Changes to a minibinder against a bacterial ASCH domain-containing protein

The target, a bacterial ASCH domain-containing protein: MPGRRDRRPPSSPATRPEGPADPRRRRSALFALMFYSPLVADQLRHRRKTVTIRLGDKTGKYRKGMIIPVLVGQRFGPREHIFDAVIDKVEVKPLADLSPREIQHDNSELRHLDEFIEFLRRLYNRDIDEDDVATVIHFSEIRRS

The starting binder, 81 residues long: QEDDDSGVLGLNLSPAEARQFSINLFKEAKRLLAKMKDKRLARRYERNIRDMYDYYMSRREYALAGNSLNSYAYILRQYLQ

This is the structural model for those sequences.
């Protein structure tokens, strides 16, 4: 039998932390930033990729201040842990509002919105246009000493 | 139901991945605590974090440990701004 309390202690008197017991959280699941492309893996290993742009509203999964593992590999195969990241910013907006810099930091081979939308159309085999909503996730590597 | 990010997916972690990530998060929390100027507050947080971590990890509640550690890391980072 555990000899410890089941309750999570409060983190500070003036601030309510986000925790797994918060009823507004969708689930207690942990999420990763998972990537399948060898090009994207190379960009991550060289620290050129600092943004990931996801279709839809992903604010239920990813929030500013989260620490999240960055993994590369295959959907049903082995995964490699590249680094752990802190999420610096999460922004939901139409694809039309993406800046060239955000696009380039998501994929250094791309610079313009029309290239990015064509890339997404090929990747997902879906009719995607600039009015579709995306979540822009800015992240940085957490250094280990 | 959650959207499938099939091209650039964020995936839920396996139990082994969640365990390792929570171990890494605990190391990060200790690093942040060591940087706090208010050493009495840091010791109070350290005790709470250690008690919570030991409890969840011993019960193999790795997702709960990780999510709790993420909440503490967010709070601790605010003290270092």

The site spanned the target's loop around Leu30 and its strand from Gly65 to Pro69. Binder Leu13, in the N-terminal loop, and Phe21 and Leu25, on helix 1, covered this largely hydrophobic surface, while Asn70, on helix 3, hydrogen-bonded to the backbone of target Ile67. Acidic binder residues paired with surrounding lysines and arginines. All structures and binding effects described here were computed, not measured. Each mutant was made from, and compared with, the best design so far, called the baseline.

1. After Asn67His, the binder was predicted to bind more tightly. On helix 3, the asparagine had only grazed target residues Arg27 to Leu30. In a shifted pose, the histidine packed against target Ser28 and Leu30 and hydrogen-bonded to the backbone of Ser28 and Ala29. A polar ring can offer both packing surface and hydrogen bonds, which probably suited this loop. The mutant became the baseline.

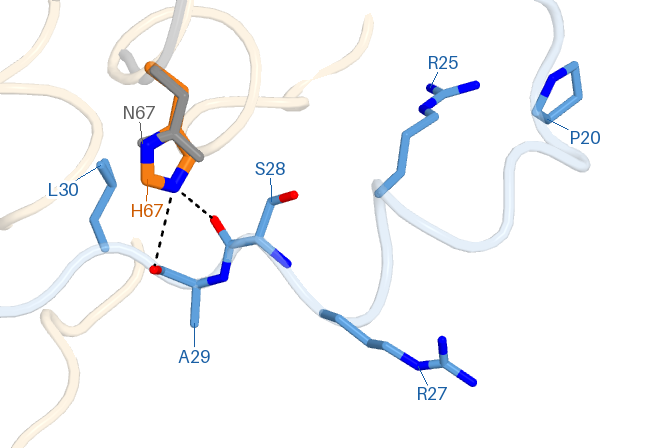
Asn67His beside target Arg27 to Leu30, with the old side chain gray, the new one orange and target residues blue. Dashes in these pictures mark polar contacts in a single prediction; the description keeps to bonds found in a majority of the models.

2. With Val8Trp/Ala18Asp in place, the binder was predicted to fall far short of the baseline. Binder Val8, in the N-terminal loop, had made no lasting contact, and Ala18, on helix 1, had brushed target Leu30. The mutant could not be placed reliably on the target. A charge beside that leucine may have been costly, but the two changes could not be separated.

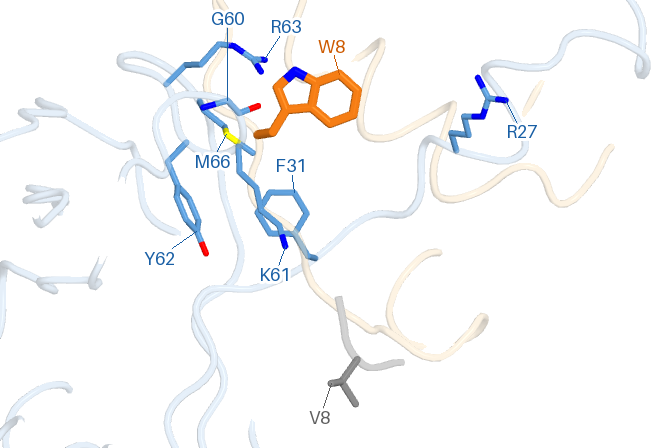
Val8Trp laid onto the baseline pose, with target Phe31, Lys61 and Tyr62.

3. Introduced into helix 3, Ala73Phe/Ile75Gln was a large setback for predicted binding. The phenylalanine packed on target Ile67, which the alanine had hardly reached, and the glutamine grazed target Pro13, where the isoleucine had lacked a steady partner. However, the pose moved, and binder Asn24 and Glu28 lost their bonds to target Arg144. The added packing apparently did not compensate.

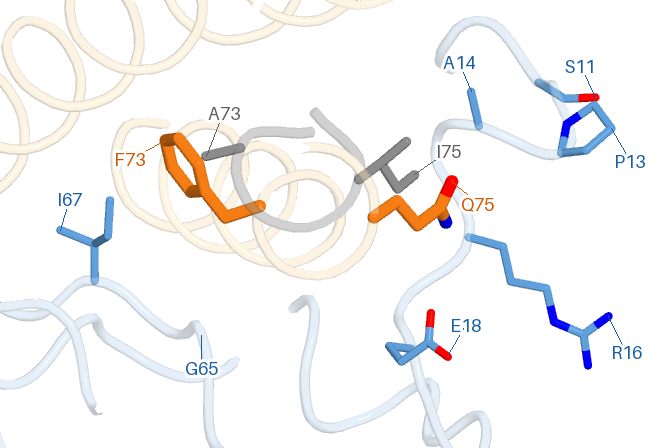
Ala73Phe/Ile75Gln with target Pro13, Glu18 and Ile67.

4. Tyr56Gln was predicted to weaken binding greatly. The tyrosine, on helix 2, had no regular contact with the target, and the glutamine only skimmed target Met66. As the pose shifted, binder Asn12 lost its backbone bond to target Arg79, and binder Leu13 left target Phe31 and Ala32. The aromatic ring may have supported the binder's own fold.

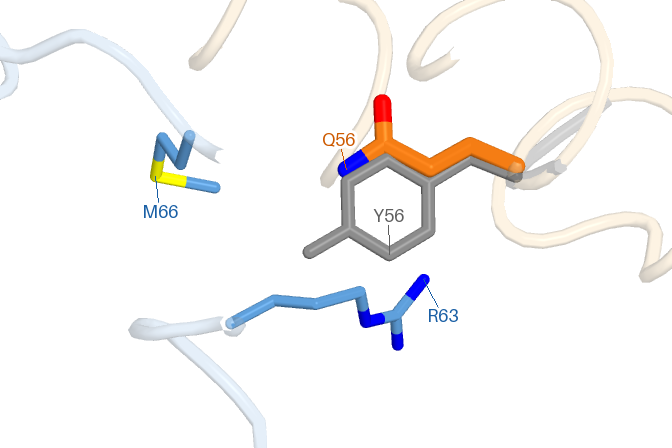
Tyr56Gln near target Arg63 and Met66, with the old binder laid onto the new pose.

5. The Asn70Arg mutant was expected to be much less able to bind. On helix 3, the asparagine had packed against target Ile67 and hydrogen-bonded to its backbone. With arginine, no dependable pose emerged. A short amide fits well against an exposed strand edge, and the long, charged side chain probably could not take its place.

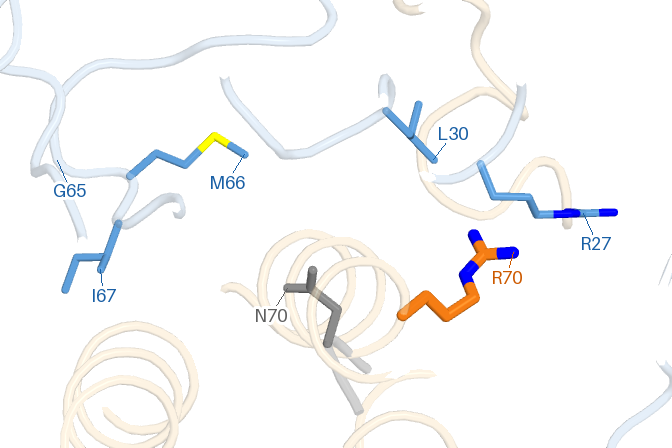
Asn70Arg with target Gly65, Met66 and Ile67.

6. After Glu28Ser, the binder was predicted to bind far more loosely, and its position on the target became uncertain. The glutamate, on helix 1, had formed a salt bridge with target Arg144. Serine has neither the charge nor the reach for this, suggesting that the ion pair helped anchor the helix.

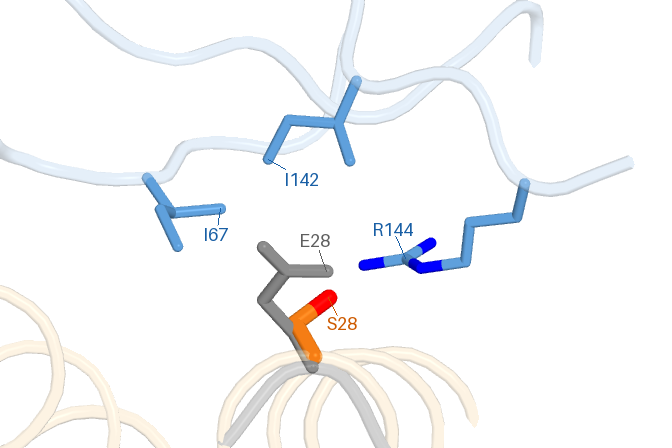
Glu28Ser laid onto the baseline pose, with target Ile142 and Arg144.

7. With Asp4Trp/Tyr56Ile in place, the modelled binder badly underperformed the baseline. The loop aspartate had made only glancing contacts, whereas the tryptophan packed on target Tyr36, Leu123 and Tyr124. Binder position 56 still had no steady partner. In the shifted pose, binder Leu13 lost its backbone bond to target Leu30 and its packing on Phe31. This result again fitted a structural role for binder Tyr56, although the tryptophan could also have been responsible.

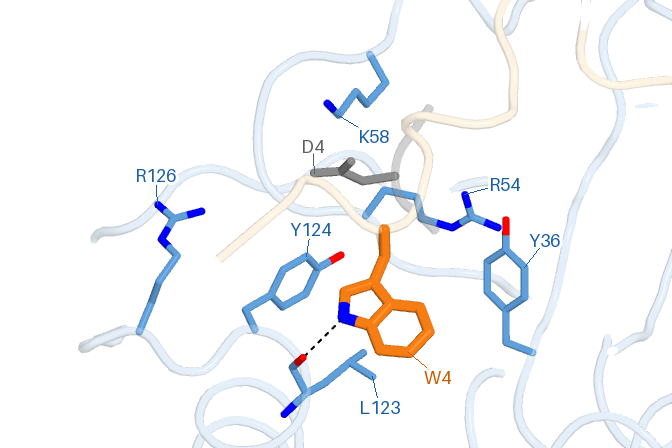
Asp4Trp with target Tyr36, Leu123 and Tyr124.

8. Introduced together, Gln1Glu/Met52Tyr was a severe setback for computed binding. The binder took a different pose. Its first residue, once grazing target Leu123 and Tyr124, now packed on Phe35, hydrogen-bonded to Thr52 and paired with Lys49, but lay near the like charge of Asp106. On helix 2, where the methionine had no stable contact, the tyrosine packed on target Gly65 and Met66 and bonded to the backbone of Lys64 and Met66. These contacts presumably did not make up for leaving the earlier arrangement.

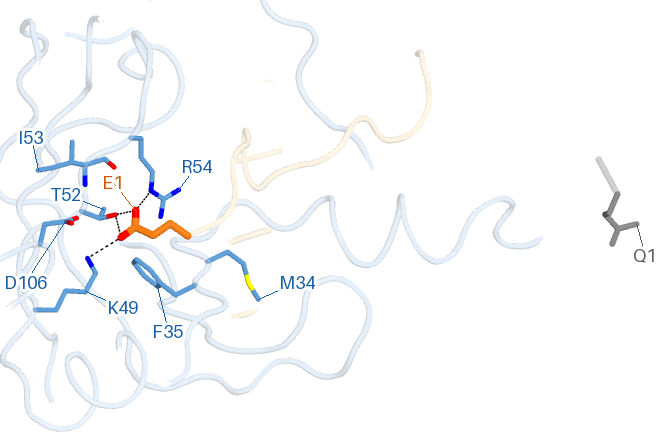
Gln1Glu with target Phe35, Lys49, Thr52 and Asp106, the old binder laid onto the new pose.

9. Glu61Ala was predicted to weaken binding sharply, and the mutant had no trustworthy pose. The glutamate, in the loop before helix 3, had made no persistent contact with the target, so the contacts did not explain the result.

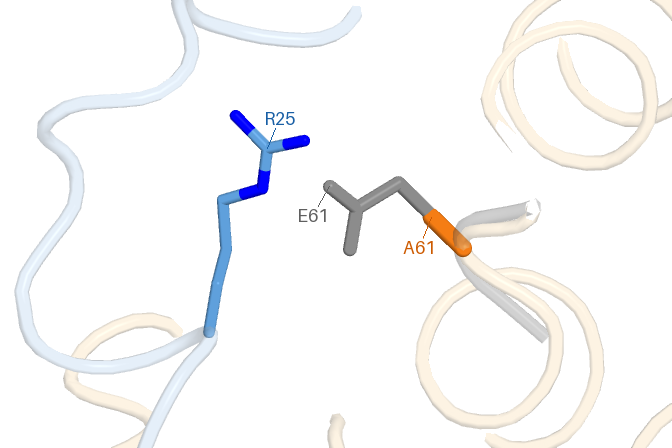
Glu61Ala laid onto the baseline pose, with target Arg25.

10. The Val8Trp/Glu17Val mutant was expected to be far less able to bind. Neither residue at binder position 8 engaged the target steadily. On helix 1, valine gave up the glutamate's salt bridge with target Arg79 and merely brushed Leu71 and His81. The pose shifted, and binder Leu13 lost its backbone bond to target Leu30. The missing ion pair was a plausible cause, but Val8Trp had appeared in mutant 2 as well and could not be excluded.

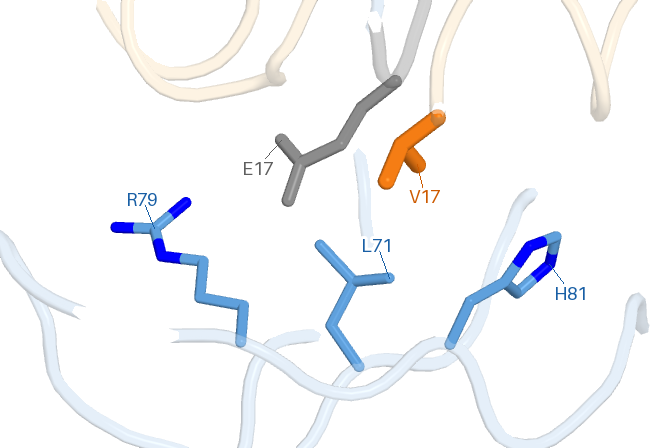
Glu17Val with target Leu71, Arg79 and His81.

11. After Asn12Met, the binder was expected to bind more tightly. The loop asparagine had packed on target Ala29 and made a backbone hydrogen bond with Arg79. Methionine kept both and also reached target Phe31, where a flexible, nonpolar side chain probably suited the aromatic ring better than an amide. Although binder His67 lost its bond to target Ser28 as the pose adjusted, this mutant became the baseline.

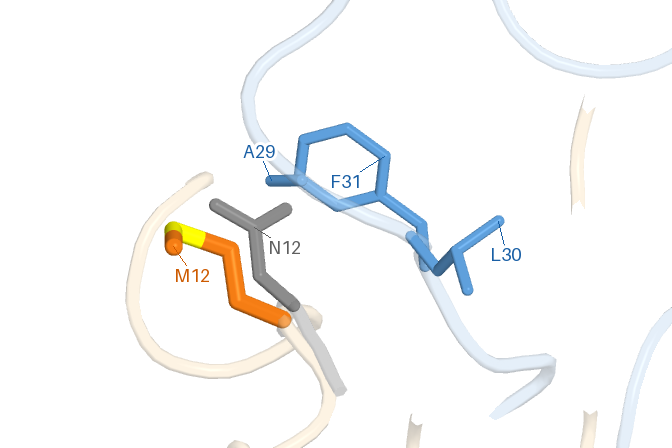
Asn12Met with target Ala29, Leu30 and Phe31.

12. With Asp5Glu in place, the binder appeared to match the baseline in predicted binding. The loop aspartate had rested against target Lys61, while the longer glutamate found no steady partner. The pose shifted, with binder Gln1 reaching target Phe119 and binder Asp3 leaving target Tyr36. Contacts at this end seemed interchangeable, and the change was not kept.

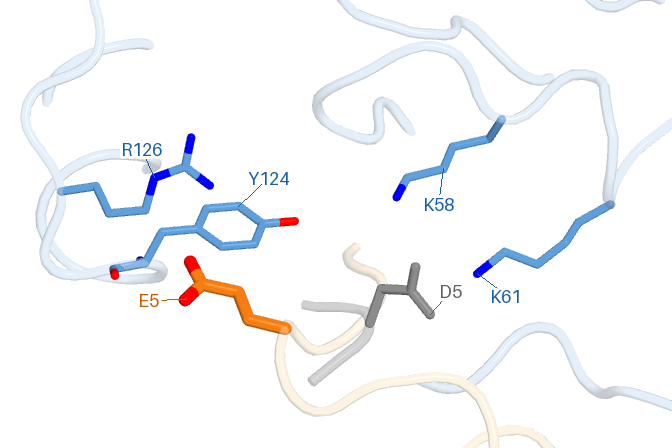
Asp5Glu with target Lys58 and Lys61.

13. Introduced into this baseline, Phe21Trp/Asn70Trp was a major setback for predicted binding. Binder Phe21 had nestled among target Leu30, Ile67, Ile68, Pro69 and Asp84, while binder Asn70 bonded to the target's Ile67 backbone. No credible pose remained. Either bulky ring might have crowded this closely fitted region.

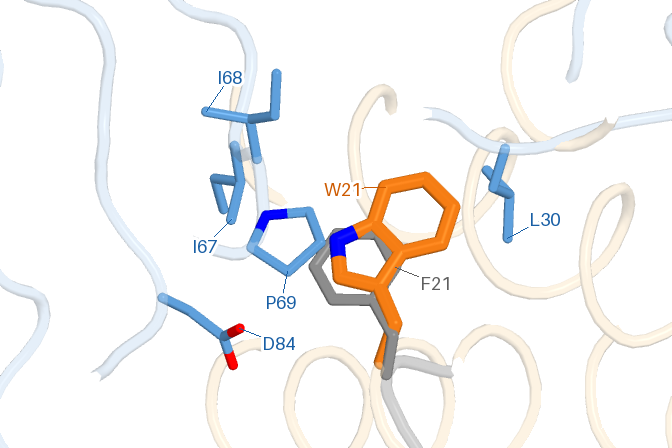
Phe21Trp laid onto the baseline pose, with target Leu30, Ile67, Ile68, Pro69 and Asp84.

14. Met52Tyr alone was predicted to leave binding about unchanged. Unlike the methionine, the tyrosine reached the target's N-terminal loop, packing on Pro10 and hydrogen-bonding to the Ser11 backbone. Binder Tyr72 also met target Pro13, but binder Asp3 let go of target Tyr36. The change was not kept. Its neutrality pointed to Gln1Glu, or the combination, as the problem in mutant 8, although the baseline had since changed.

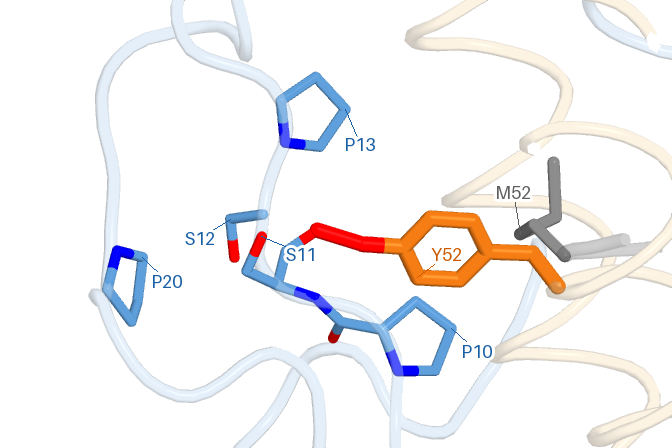
Met52Tyr with target Pro10, Ser11 and Pro13.

15. The Leu11Asp/Ser68Thr mutant was expected to be better able to bind. The loop leucine had packed on target Met34 and paired its backbone with that of Ala32. Aspartate kept the backbone bond, packed on target Phe31 instead, and formed a salt bridge with Lys61. Binder position 68, on helix 3, had no steady target contact before or after. The pose shifted, bringing binder Ile75 against target Glu18. The new ion pair was an attractive explanation, but neither change was tested alone. Both entered the baseline.

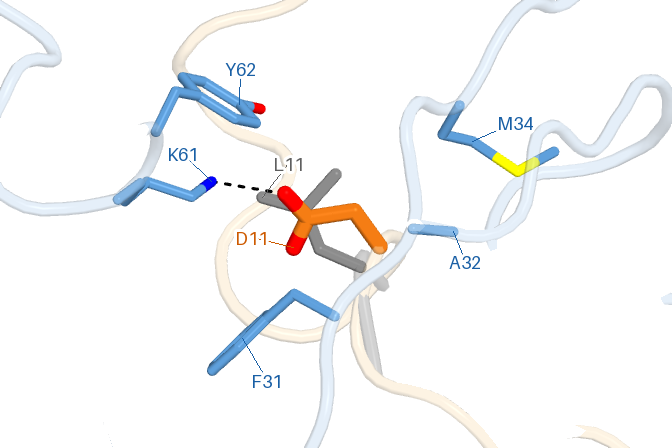
Leu11Asp with target Phe31, Ala32, Met34 and Lys61.

16. After Leu9Phe, the binder was predicted to bind much as before. Both side chains at this loop position only brushed target Phe76, so the ring apparently found little to pack against. Binder Leu64 and His67 gained contact with target Arg27, while binder Ile75 left target Glu18. The baseline was retained.

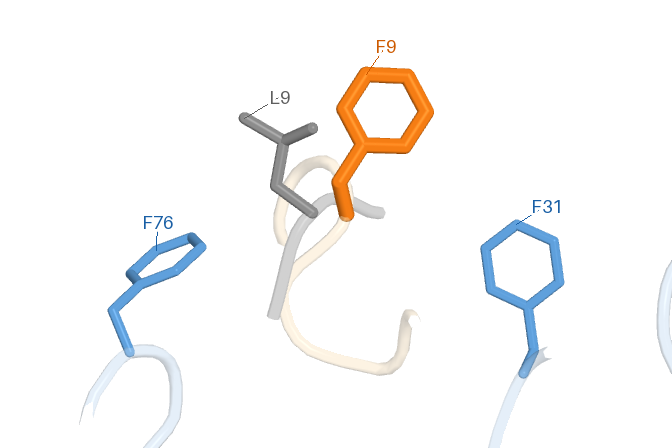
Leu9Phe with target Phe31 and Phe76.

17. With Asn70Tyr in place, the binder was predicted to trail the baseline by a wide margin. The tyrosine packed on target Met66 but gave up the asparagine's packing and hydrogen bond at Ile67. Binder Arg77 also lost its hold on target Gly65 and Ile67. Like the arginine and tryptophan before it, tyrosine was probably too large to meet the strand as asparagine did.

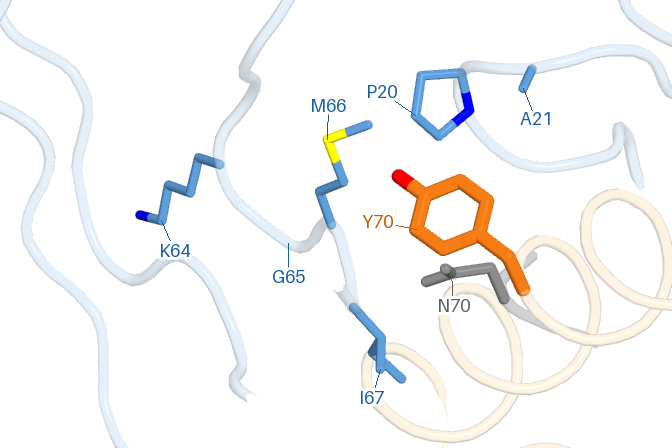
Asn70Tyr with target Gly65, Met66 and Ile67.

18. Introduced into helix 1, Phe21Thr was a setback for predicted binding. The phenylalanine had spanned target Leu30, Ile67 to Pro69 and Asp84, but threonine reached only Pro69. The shifted pose brought binder Asp11 to target Tyr62 and binder Glu28 onto target Ile142, while binder Arg77 left target Ile67. The small polar residue probably left the hydrophobic patch underfilled.

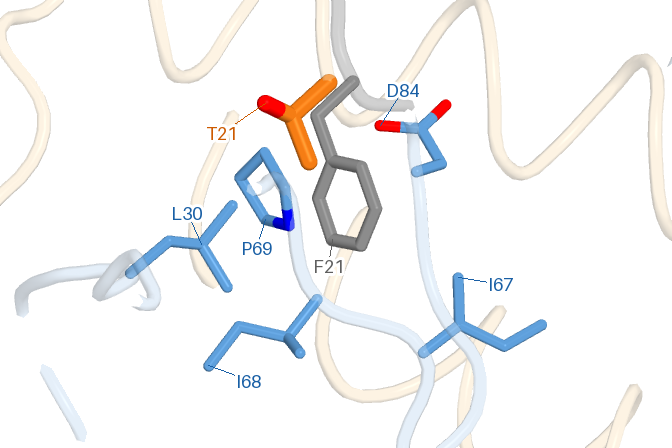
Phe21Thr with target Leu30, Ile67, Ile68, Pro69 and Asp84.

19. Glu2Gln was predicted to make little difference to binding. Near the binder's N-terminus, the glutamate had packed on target Phe35 and paired with Lys49, while lying close to acidic Asp106. The glutamine only grazed target Arg75. Losing an attraction and a repulsion together may have roughly cancelled out, and the change was not kept.

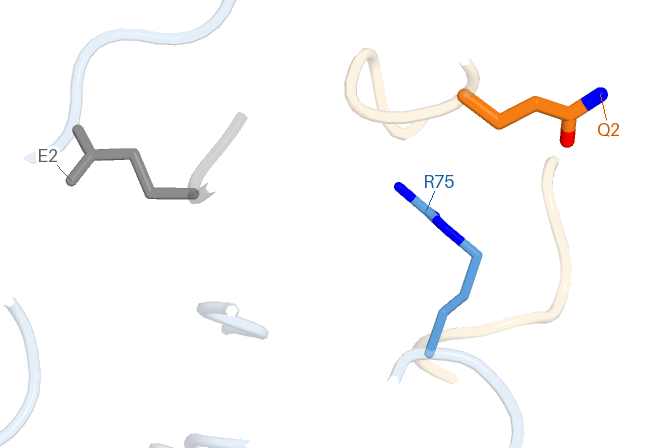
Glu2Gln near target Arg75, with the old binder laid onto the new pose.

The best design was mutant 15, carrying Leu11Asp/Asn12Met/Asn67His/Ser68Thr. It was predicted to bind far better than the starting binder, and its interface was modelled with confidence.

Its sequence: QEDDDSGVLGDMLSPAEARQFSINLFKEAKRLLAKMKDKRLARRYERNIRDMYDYYMSRREYALAGHTLNSYAYILRQYLQ

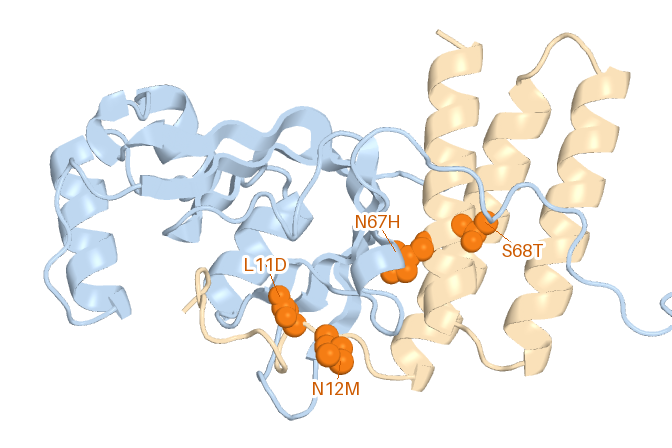
The final complex, with the target pale blue, the binder pale orange and side chains that differ from the start as orange spheres.

For this target, the predictions favored a hydrophobic center held in register by backbone hydrogen bonds. At binder position 21 they favored phenylalanine, covering target Leu30 and Ile67 to Pro69, flanked by binder Leu13 and Leu25. At position 70 they favored a compact asparagine bonded to the target's Ile67 backbone. The target's loop from Ala29 to Ala32 was best served by a polar ring, histidine, at binder position 67 and a nonpolar methionine at position 12.

Around this center, the predictions favored acidic side chains facing basic ones. The clearest case was binder Glu28 with target Arg144. Binder Glu17 with target Arg79, and binder Asp11 with target Lys61, were supported only by paired changes. The predictions argued against enlarging binder position 70, shrinking position 21, removing the charge at position 28, or replacing Tyr56 or Glu61 simply because they lacked target contacts. New contacts at the margins brought no predicted benefit when they came at the expense of the established pose.